A phenylalanine on a β-strand, with an arginine close by on either side, marked the site studied on the PRC-barrel domain-containing protein of Thermogymnomonas acidicola. The binder was a 126-residue nanobody. All structures and binding outcomes here were computed, and none was measured.

Target sequence: MKKFVSDLLKKSVATSDGTVVGSVENLRIDQSSGELKSIVVQPTRGMKLLDPSTEGEFERDPDGRYLIPIALMRSFRDICVVDVKIQQKQ

Starting nanobody: QVQLVESGGGLVQAGGSLRLSCAASGNIFGLNIMGWYRQTPGSQRELVATINARDGKYAGNTNYVDSVKGRFTISGDNAKNTVYLQMSSLKPEDTAVYYCNLDRLDTRRLEIDDYWGQGTQVTVSS

The predicted pose of the binder on its target:
């Protein structure tokens, strides 16, 4: 049963503990290899997403969307579950 | 194309232990979520445990349903391309058909694949 990675578009994105943090707005492919490297996440308003390994904020594009490495995805069946931390707006 | 073969099921008394094995064959490039689901007649398959891998290397990121935490352990053997479910302190409510599952996101083909094993019966007697 095969689907395309475009099926990820518009799926909700949540942390492993179930907090919804945004939605998949786009897919980013590495130009040189043609490999899918990141999902582009439109965050829920006021949400900051933190890289669990560095505890720093993930890269954002000029529109404020997050570039989340595909390697942090833990599930993609119904919703996209990603291994990220969140910080409430200060 | 990936094929999954389960083994290790059987009959065991309550409090006993079993180890299930799931051997994967074929190309497992990309992001792989391997795991175990279980099903009783008349019910939907329920998640038991998952373990994440990238390009066939298990990273140890695991997830368990609450009812098995502390009793079941999922692990992978990279050299054998095999995932194990160690089941301890088994209860009669653990009786089910256990299915190995692979969700794969192929980062080069840009495809998402879903594979299931044939299932192995686990029966826990009181």
């Amino acid at each position: 049963m095969k689907k395309f990675v475009s099926d990820l578009l518009k799926k909700s994105v949540a942390t492993s503990d179930g907090t919804v943090v945004g939605s998949v707005e786009n897919l980013r492919i590495d130009q040189s290899s043609g490999e899918l490297k990141s999902i582009v996440v439109q965050p829920t308003r006021g949400m900051k997403l933190l890289d669990p390994s560095t505890e720093g904020e993930f890269e954002r594009d000029p529109d404020g969307r997050y570039l989340i490495p595909i390697a942090l995805m833990r599930s993609f069946r119904d919703i996209c579950v990603v291994d990220v931390k969140i910080q409430q707006k200060q | 194309q990936v094929q999954l073969v389960e083994s290790g099921g059987g009959l065991v008394q309550a409090g006993g232990s079993l180890r299930l094995s799931c051997a994967a064959s074929g190309n497992i490039f990309g992001l792989n979520i391997m795991g175990w689901y279980r099903q009783t007649p008349g019910s939907q398959r329920e998640l038991v445990a998952t373990i994440n891998a990238r390009d066939g290397k298990y990273a140890g990121n695991t997830n368990y349903v609450d009812s098995v935490k502390g009793r079941f352990t999922i692990s992978g053997d990279n050299a054998k391309n095999t995932v194990y479910l160690q089941m301890s302190s088994l209860k009669p409510e653990d009786t089910a058909v256990y299915y190995c599952n692979l969700d794969r996101l192929d980062t080069r083909r840009l495809e998402i694949d879903d594979y299931w094993g044939q299932g192995t019966q686990v029966t826990v007697s009181s």

Numbering ran sequentially along each chain, without an antibody scheme. The nanobody's CDR3 paired with the backbone of target K3, V5 and L36 and covered the phenylalanine, target F76, while CDR1 and CDR2 met the stretch around target R74. This design was the first running best, and each trial mutated the running best of the moment.

Trial 1 made I33V/T107I. Binder I33 in CDR1 had rested on target R74, S75 and F76, and T107 in CDR3 had paired with the target L36 backbone. Against the running best, predicted binding was judged worse. I107 kept the pairing and added contact with target E35, but V33 lost target S75, perhaps because valine was too short.

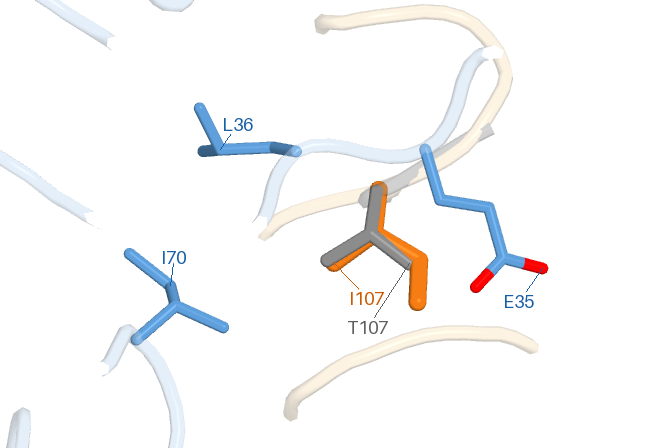
T107I near target E35, L36 and I70, with the old side chain gray, the new one orange and target residues blue. Only one of the repeated predictions is pictured each time, with dashes for its possible hydrogen bonds; some don't hold up in repeat predictions, and the text doesn't count them.

Trial 2 combined I33L/L105Y, again changing the isoleucine on the target strand. Binder L105 in CDR3 had sat against target V5, L36 and F76. The variant was predicted to underperform the running best by far. It could not be placed reliably, and tyrosine may have been too bulky for that hydrophobic patch.

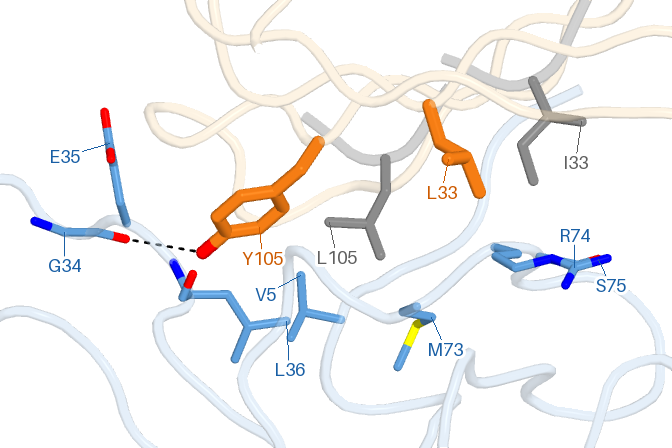
I33L/L105Y near target V5, L36, M73, R74 and S75.

Trial 3 tested L31F/N52L. Binder L31 in CDR1 had touched target I70, while N52 in CDR2 had hydrogen-bonded to the target M73 backbone and contacted R74. In silico, this looked like a downgrade. The binding mode was uncertain, although a leucine side chain could not have kept that hydrogen bond.

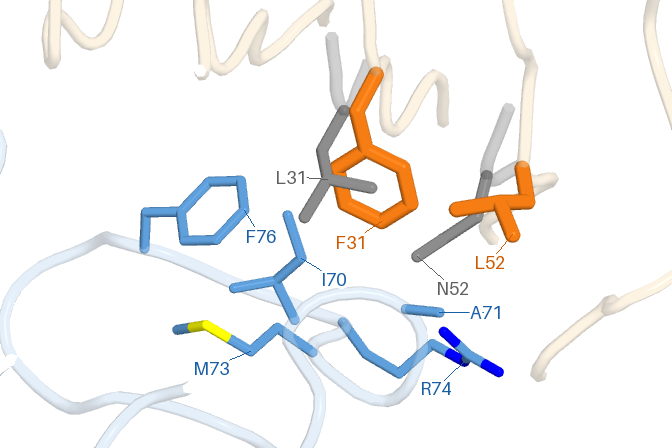
L31F/N52L near target I70, M73 and R74.

Trial 4 introduced L105V/L110F. Both CDR3 leucines had contacted target V5, and L110 had also paired with its backbone and touched target I29. For predicted binding, the pair was strongly detrimental. No dependable complex emerged, so a cavity from valine or crowding from phenylalanine remained conjecture.

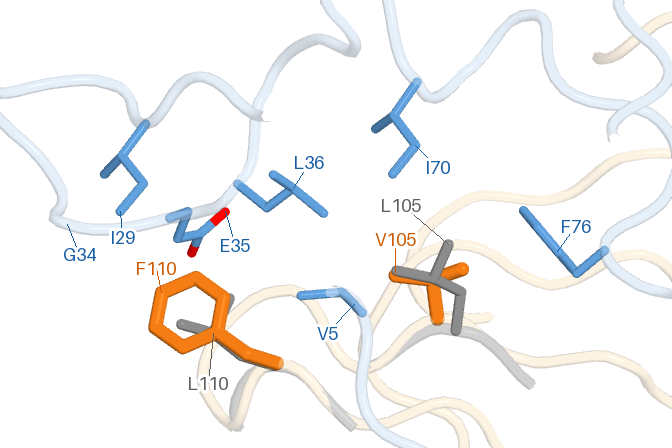
L105V/L110F near target V5, I29, L36 and F76.

Trial 5 made L105K/D114N in CDR3, replacing the leucine on the hydrophobic patch and an aspartate salt-bridged to target R77. Modeling suggested that the binder lost much of its affinity. Its placement was unresolved, but putting a charge among nonpolar groups and removing an ion pair were both plausible costs.

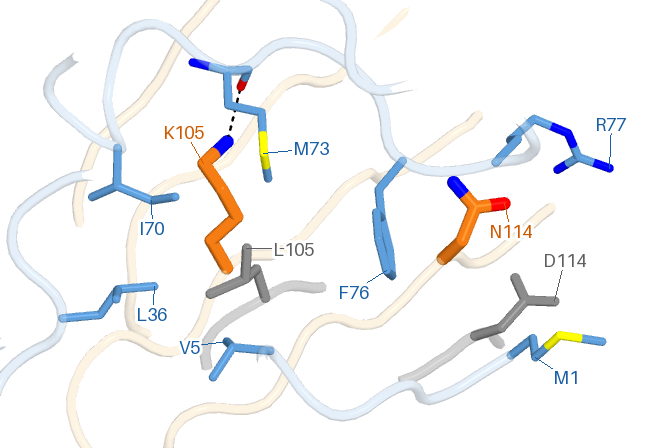
L105K/D114N near target V5, L36, F76 and R77.

Trial 6 tested I33Y/R54I. Binder I33 had covered target R74 to F76, and R54 in CDR2 had stood near the similarly charged target K37. Computed binding was judged worse. I54 reached target A71, and Y33 hydrogen-bonded to the target R74 backbone but left F76. That loss may have outweighed any relief from repulsion.

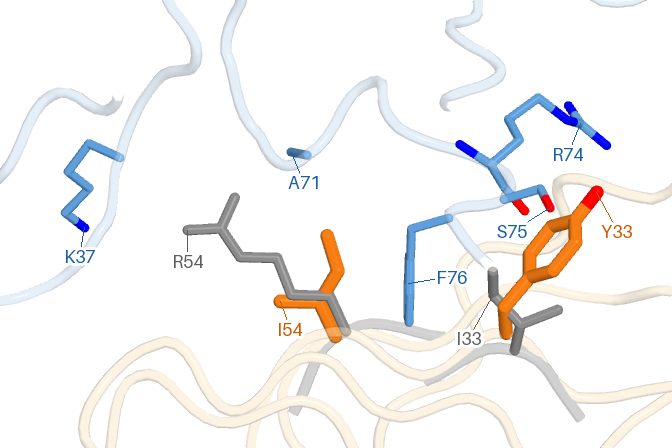
I33Y/R54I near target K37, A71, R74 and F76.

Trial 7 introduced N52R/D103N. Binder N52 had contacted target M73 and R74, while D103 in CDR3 had touched target F76 and formed a salt bridge with R77. This variant outperformed the running best in predicted binding and replaced it. R52 formed a salt bridge with target D83, hydrogen-bonded to the A71 backbone and lay against L72, despite approaching the positive R74. Binder N103 exchanged its ion pair for a hydrogen bond to the target F76 backbone. Arginine's reach, asparagine's ability to donate a hydrogen bond, or both could have helped.

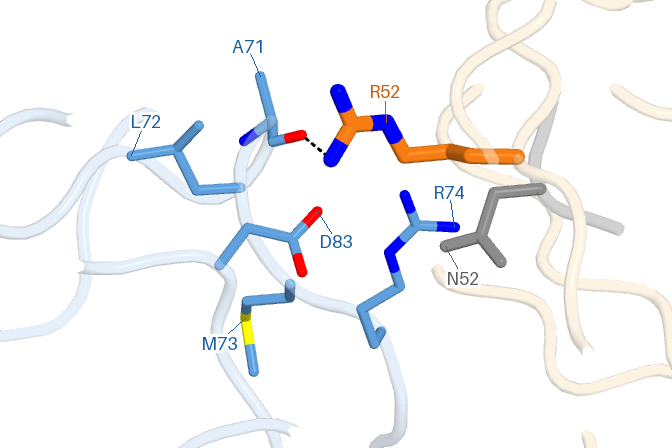
N52R near target A71, L72, R74 and D83.

Trial 8 made L31R/I112T. Binder L31 had by then only grazed target I70, M73 and F76, whereas I112 in CDR3 had paired with the target K3 backbone and nestled against V5, L8 and F76. In silico, the change looked neutral, and it was not kept. R31 skimmed target I70, and T112 retained only target K3 and F76. New hydrogen bonds from binder N103 to target R77 and binder T107 to target E35 may have offset the lost packing.

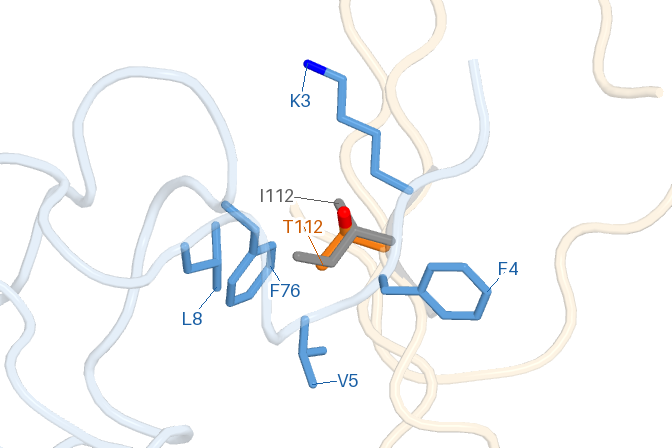
I112T near target K3, V5, L8 and F76.

Trial 9 combined L105M/E111D in CDR3. Binder L105 had contacted target V5, L36 and F76, and E111 had lain on target F4 and formed a salt bridge with K2. For predicted binding, the pair was beneficial, and it was carried forward. M105 met target I70, M73 and F76, while D111 kept the salt bridge but lost target F4. Binder T107 gained a hydrogen bond to target E35. Flexible methionine possibly fitted the patch better, though its effect was not isolated.

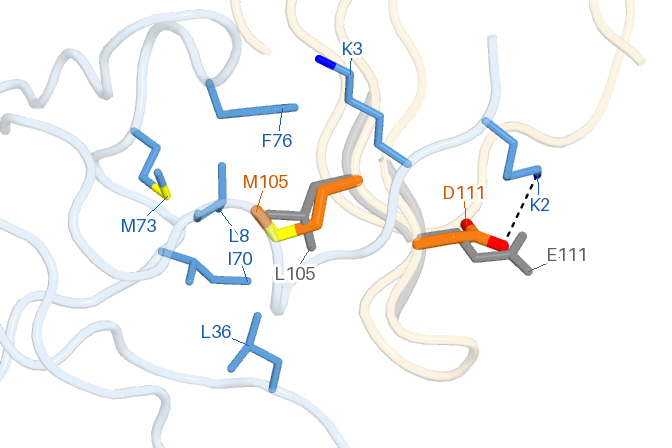
L105M/E111D near target K2, I70, M73 and F76.

Trial 10 restored two starting residues through N103D/M105L. Binder N103 had bonded to the target F76 backbone, and M105 had touched target I70, M73 and F76. Modeling suggested that the binder lost affinity. D103 regained its salt bridge with target R77, L105 returned to target V5 and L36, and binder T107 lost its bond to target E35. The ion pair apparently did not repay the losses.

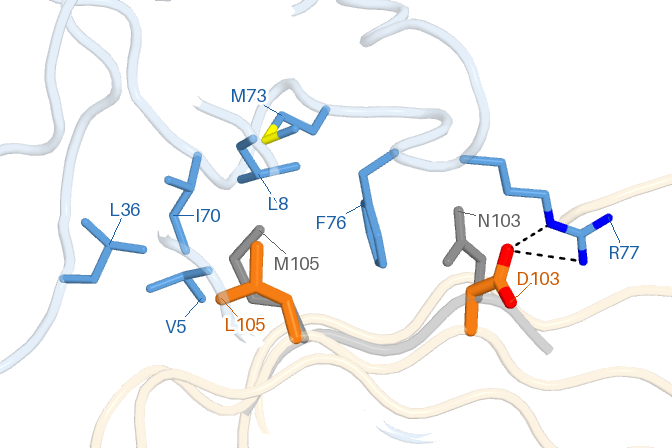
N103D/M105L near target V5, L36, F76 and R77.

Trial 11 tested I33T/N103Y. Binder I33 had rested on target R74 and F76, and N103 on target F76 and R77. Predicted binding was judged far worse. T33 traded its packing for a hydrogen bond to the target R74 backbone, Y103 lacked the bond to the target F76 backbone, and binder R52 lost packing on target A71 and L72. A looser fit around target F76 was a likely cause.

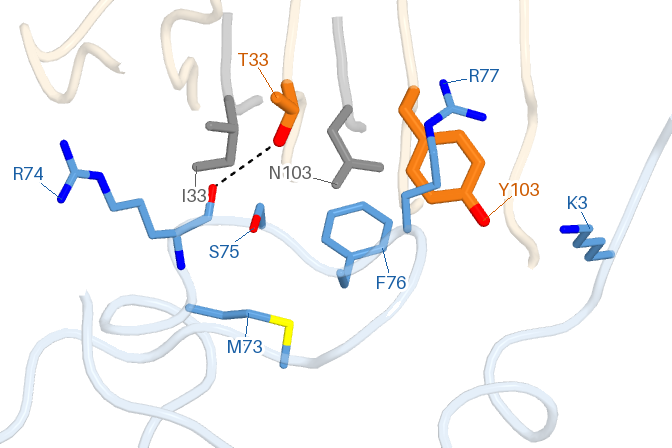
I33T/N103Y near target R74, F76 and R77.

Trial 12 made N103D/T107F. Binder N103 had hydrogen-bonded to target F76, and T107 to target E35 and the L36 backbone. The variant fell far short of the running best in modeled binding. D103 again paired with target R77, and F107 lay across target E35, L36 and I70 with its backbone pairing intact. Losing both side-chain hydrogen bonds may have mattered more than the added surface.

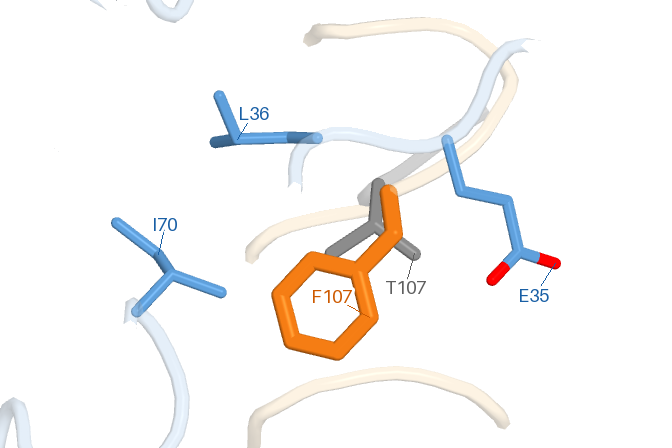
T107F near target E35, L36 and I70.

Trial 13 introduced R52E/L110W. Binder R52 had engaged target A71 to M73 and D83, and L110 had contacted target V5 and I29. In silico, this looked like a step down. W110 kept those contacts and bonded to the target G34 backbone, but E52 hardly reached the target and neighboring binder residues lost contacts. Repulsion from target D83 was a reasonable suspect.

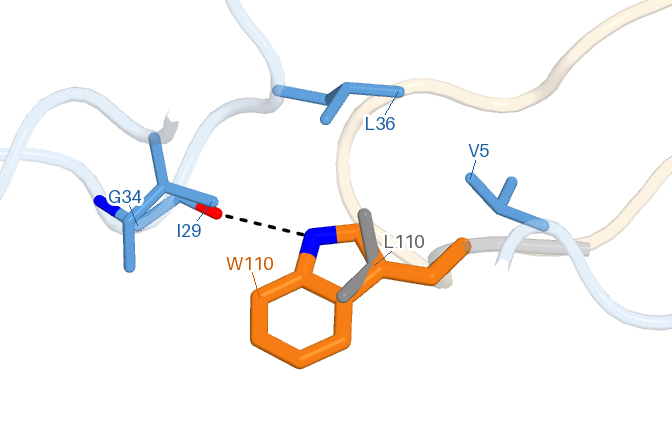
L110W near target V5, I29 and G34.

Trial 14 combined I33L/R104F. Binder I33 had lain against target R74 and F76, and R104 in CDR3 had only brushed target F76. The pair was strongly detrimental to predicted binding. Both new residues kept the same partners, and only a backbone hydrogen bond from binder framework N61 to target R74 disappeared. The contacts did not explain so large a drop.

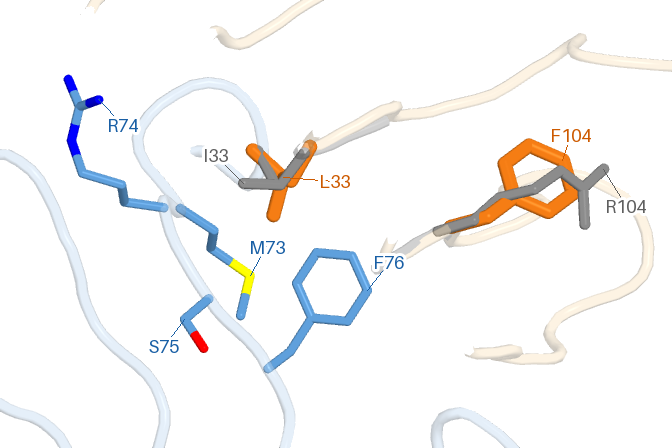
I33L/R104F near target R74, S75 and F76.

Trial 15 tested F29W/I112E. Binder F29 in CDR1 had grazed target E35, and I112 had sat among target K3, F4, V5, L8 and F76. Modeling suggested a large loss of affinity. The nanobody shifted, W29 found no lasting contact, and E112 hydrogen-bonded to target S75 and the F76 and R77 backbone. The hydrophobic cluster probably could not accommodate a carboxylate.

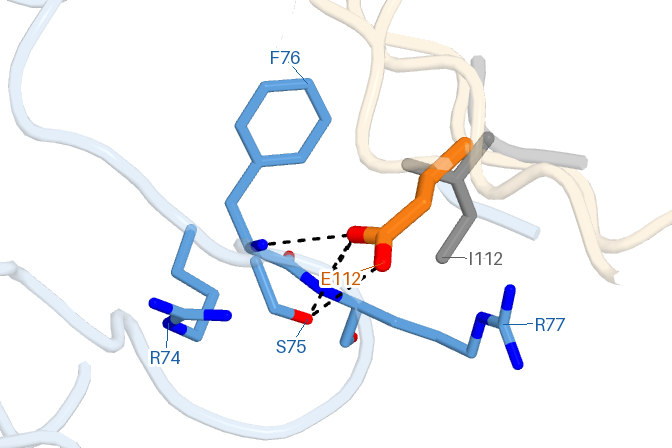
I112E near target S75, F76 and R77, with the old binder laid onto the new pose.

Trial 16 made D111Y/D113W in CDR3. Binder D111 had formed a salt bridge with target K2, which D113 had scarcely reached. Predicted binding was judged better, and the variant became the running best. Y111 lay on target K2 and F4, and W113 on target K2, although binder N103 and M105 lost packing on target R77 and I70, respectively. Aromatic rings against the lysine's long side chain may have been worth more than the ion pair.

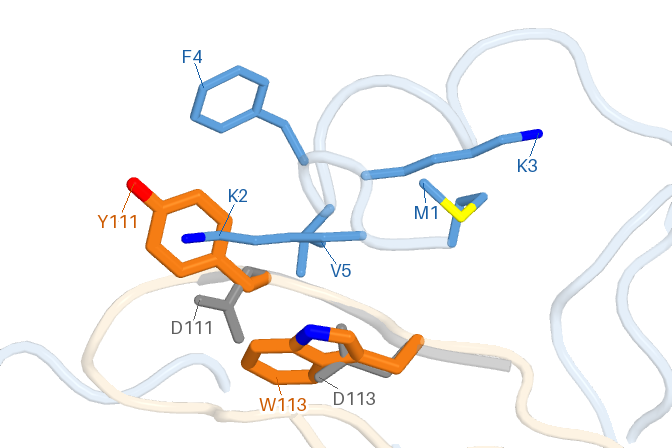
D111Y/D113W near target K2, K3 and F4.

Trial 17 introduced I33D/R52K. Binder I33 had covered target R74 and F76, and R52 had bonded to target A71, M73 and D83. The variant was predicted to underperform the running best by a wide margin. D33 formed a salt bridge with target R74 but left F76, while K52 kept the polar bonds but lost packing on target A71 and L72. Charge pairing seemed a poor substitute for close packing.

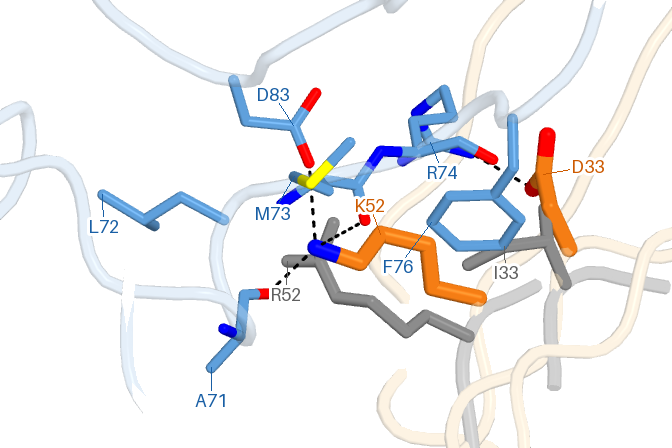
I33D/R52K near target A71, L72, R74, F76 and D83.

Trial 18 combined M105I/D114Q. Binder M105 had touched target L36 and F76, and D114 had formed a salt bridge with target R77. In silico, this looked like a severe downgrade. No trustworthy placement was found. Branching near the backbone at binder position 105 or the missing charge at 114 could have been responsible.

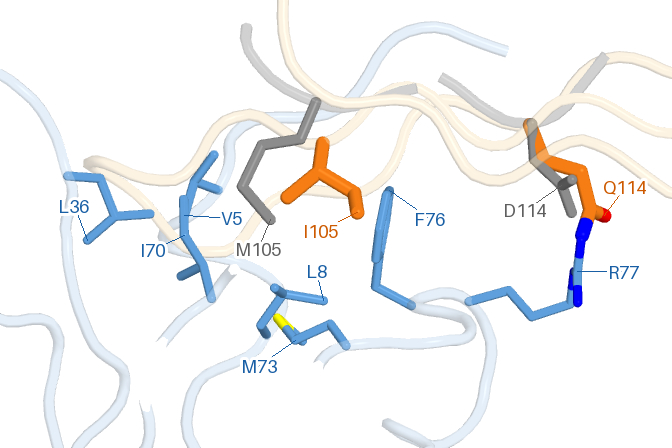
M105I/D114Q near target L36, F76 and R77, with the variant laid onto the earlier design's pose.

The overall best came from trial 16 and carried N52R/D103N/L105M/E111Y/D113W. Its interface was modeled with confidence, and its predicted binding was far better than that of the starting nanobody.

Final nanobody: QVQLVESGGGLVQAGGSLRLSCAASGNIFGLNIMGWYRQTPGSQRELVATIRARDGKYAGNTNYVDSVKGRFTISGDNAKNTVYLQMSSLKPEDTAVYYCNLNRMDTRRLYIWDYWGQGTQVTVSS

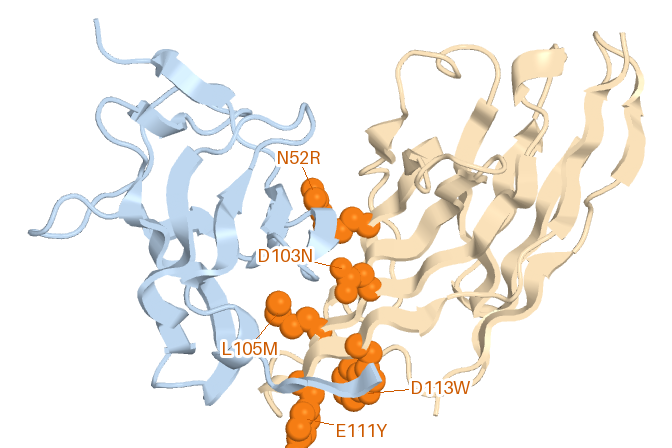
The whole final complex, with the target pale blue, the binder pale orange and side chains that differ from the start as orange spheres.

Overall, the predictions favored a CDR3 that paired with the backbone of target K3, V5 and L36, and aliphatic side chains (binder I33, M105, L110 and I112) over the surface around target F76 and V5. Around this core they favored binder R52 reaching target D83, a neutral amide at binder 103 for the target F76 backbone, a hydroxyl at binder 107 for target E35, an acid at binder 114 for target R77, and aromatics at binder 111 and 113 over target K2.

They disfavored every variant that replaced binder I33, R52 or N103, neutralized D114, enlarged T107 or L110, put glutamate at 112, or put an aromatic, charged or β-branched residue at 105. An added salt bridge or hydrogen bond did not by itself signal better predicted binding. Because the mutations always came in pairs, each preference at a single position remained an inference.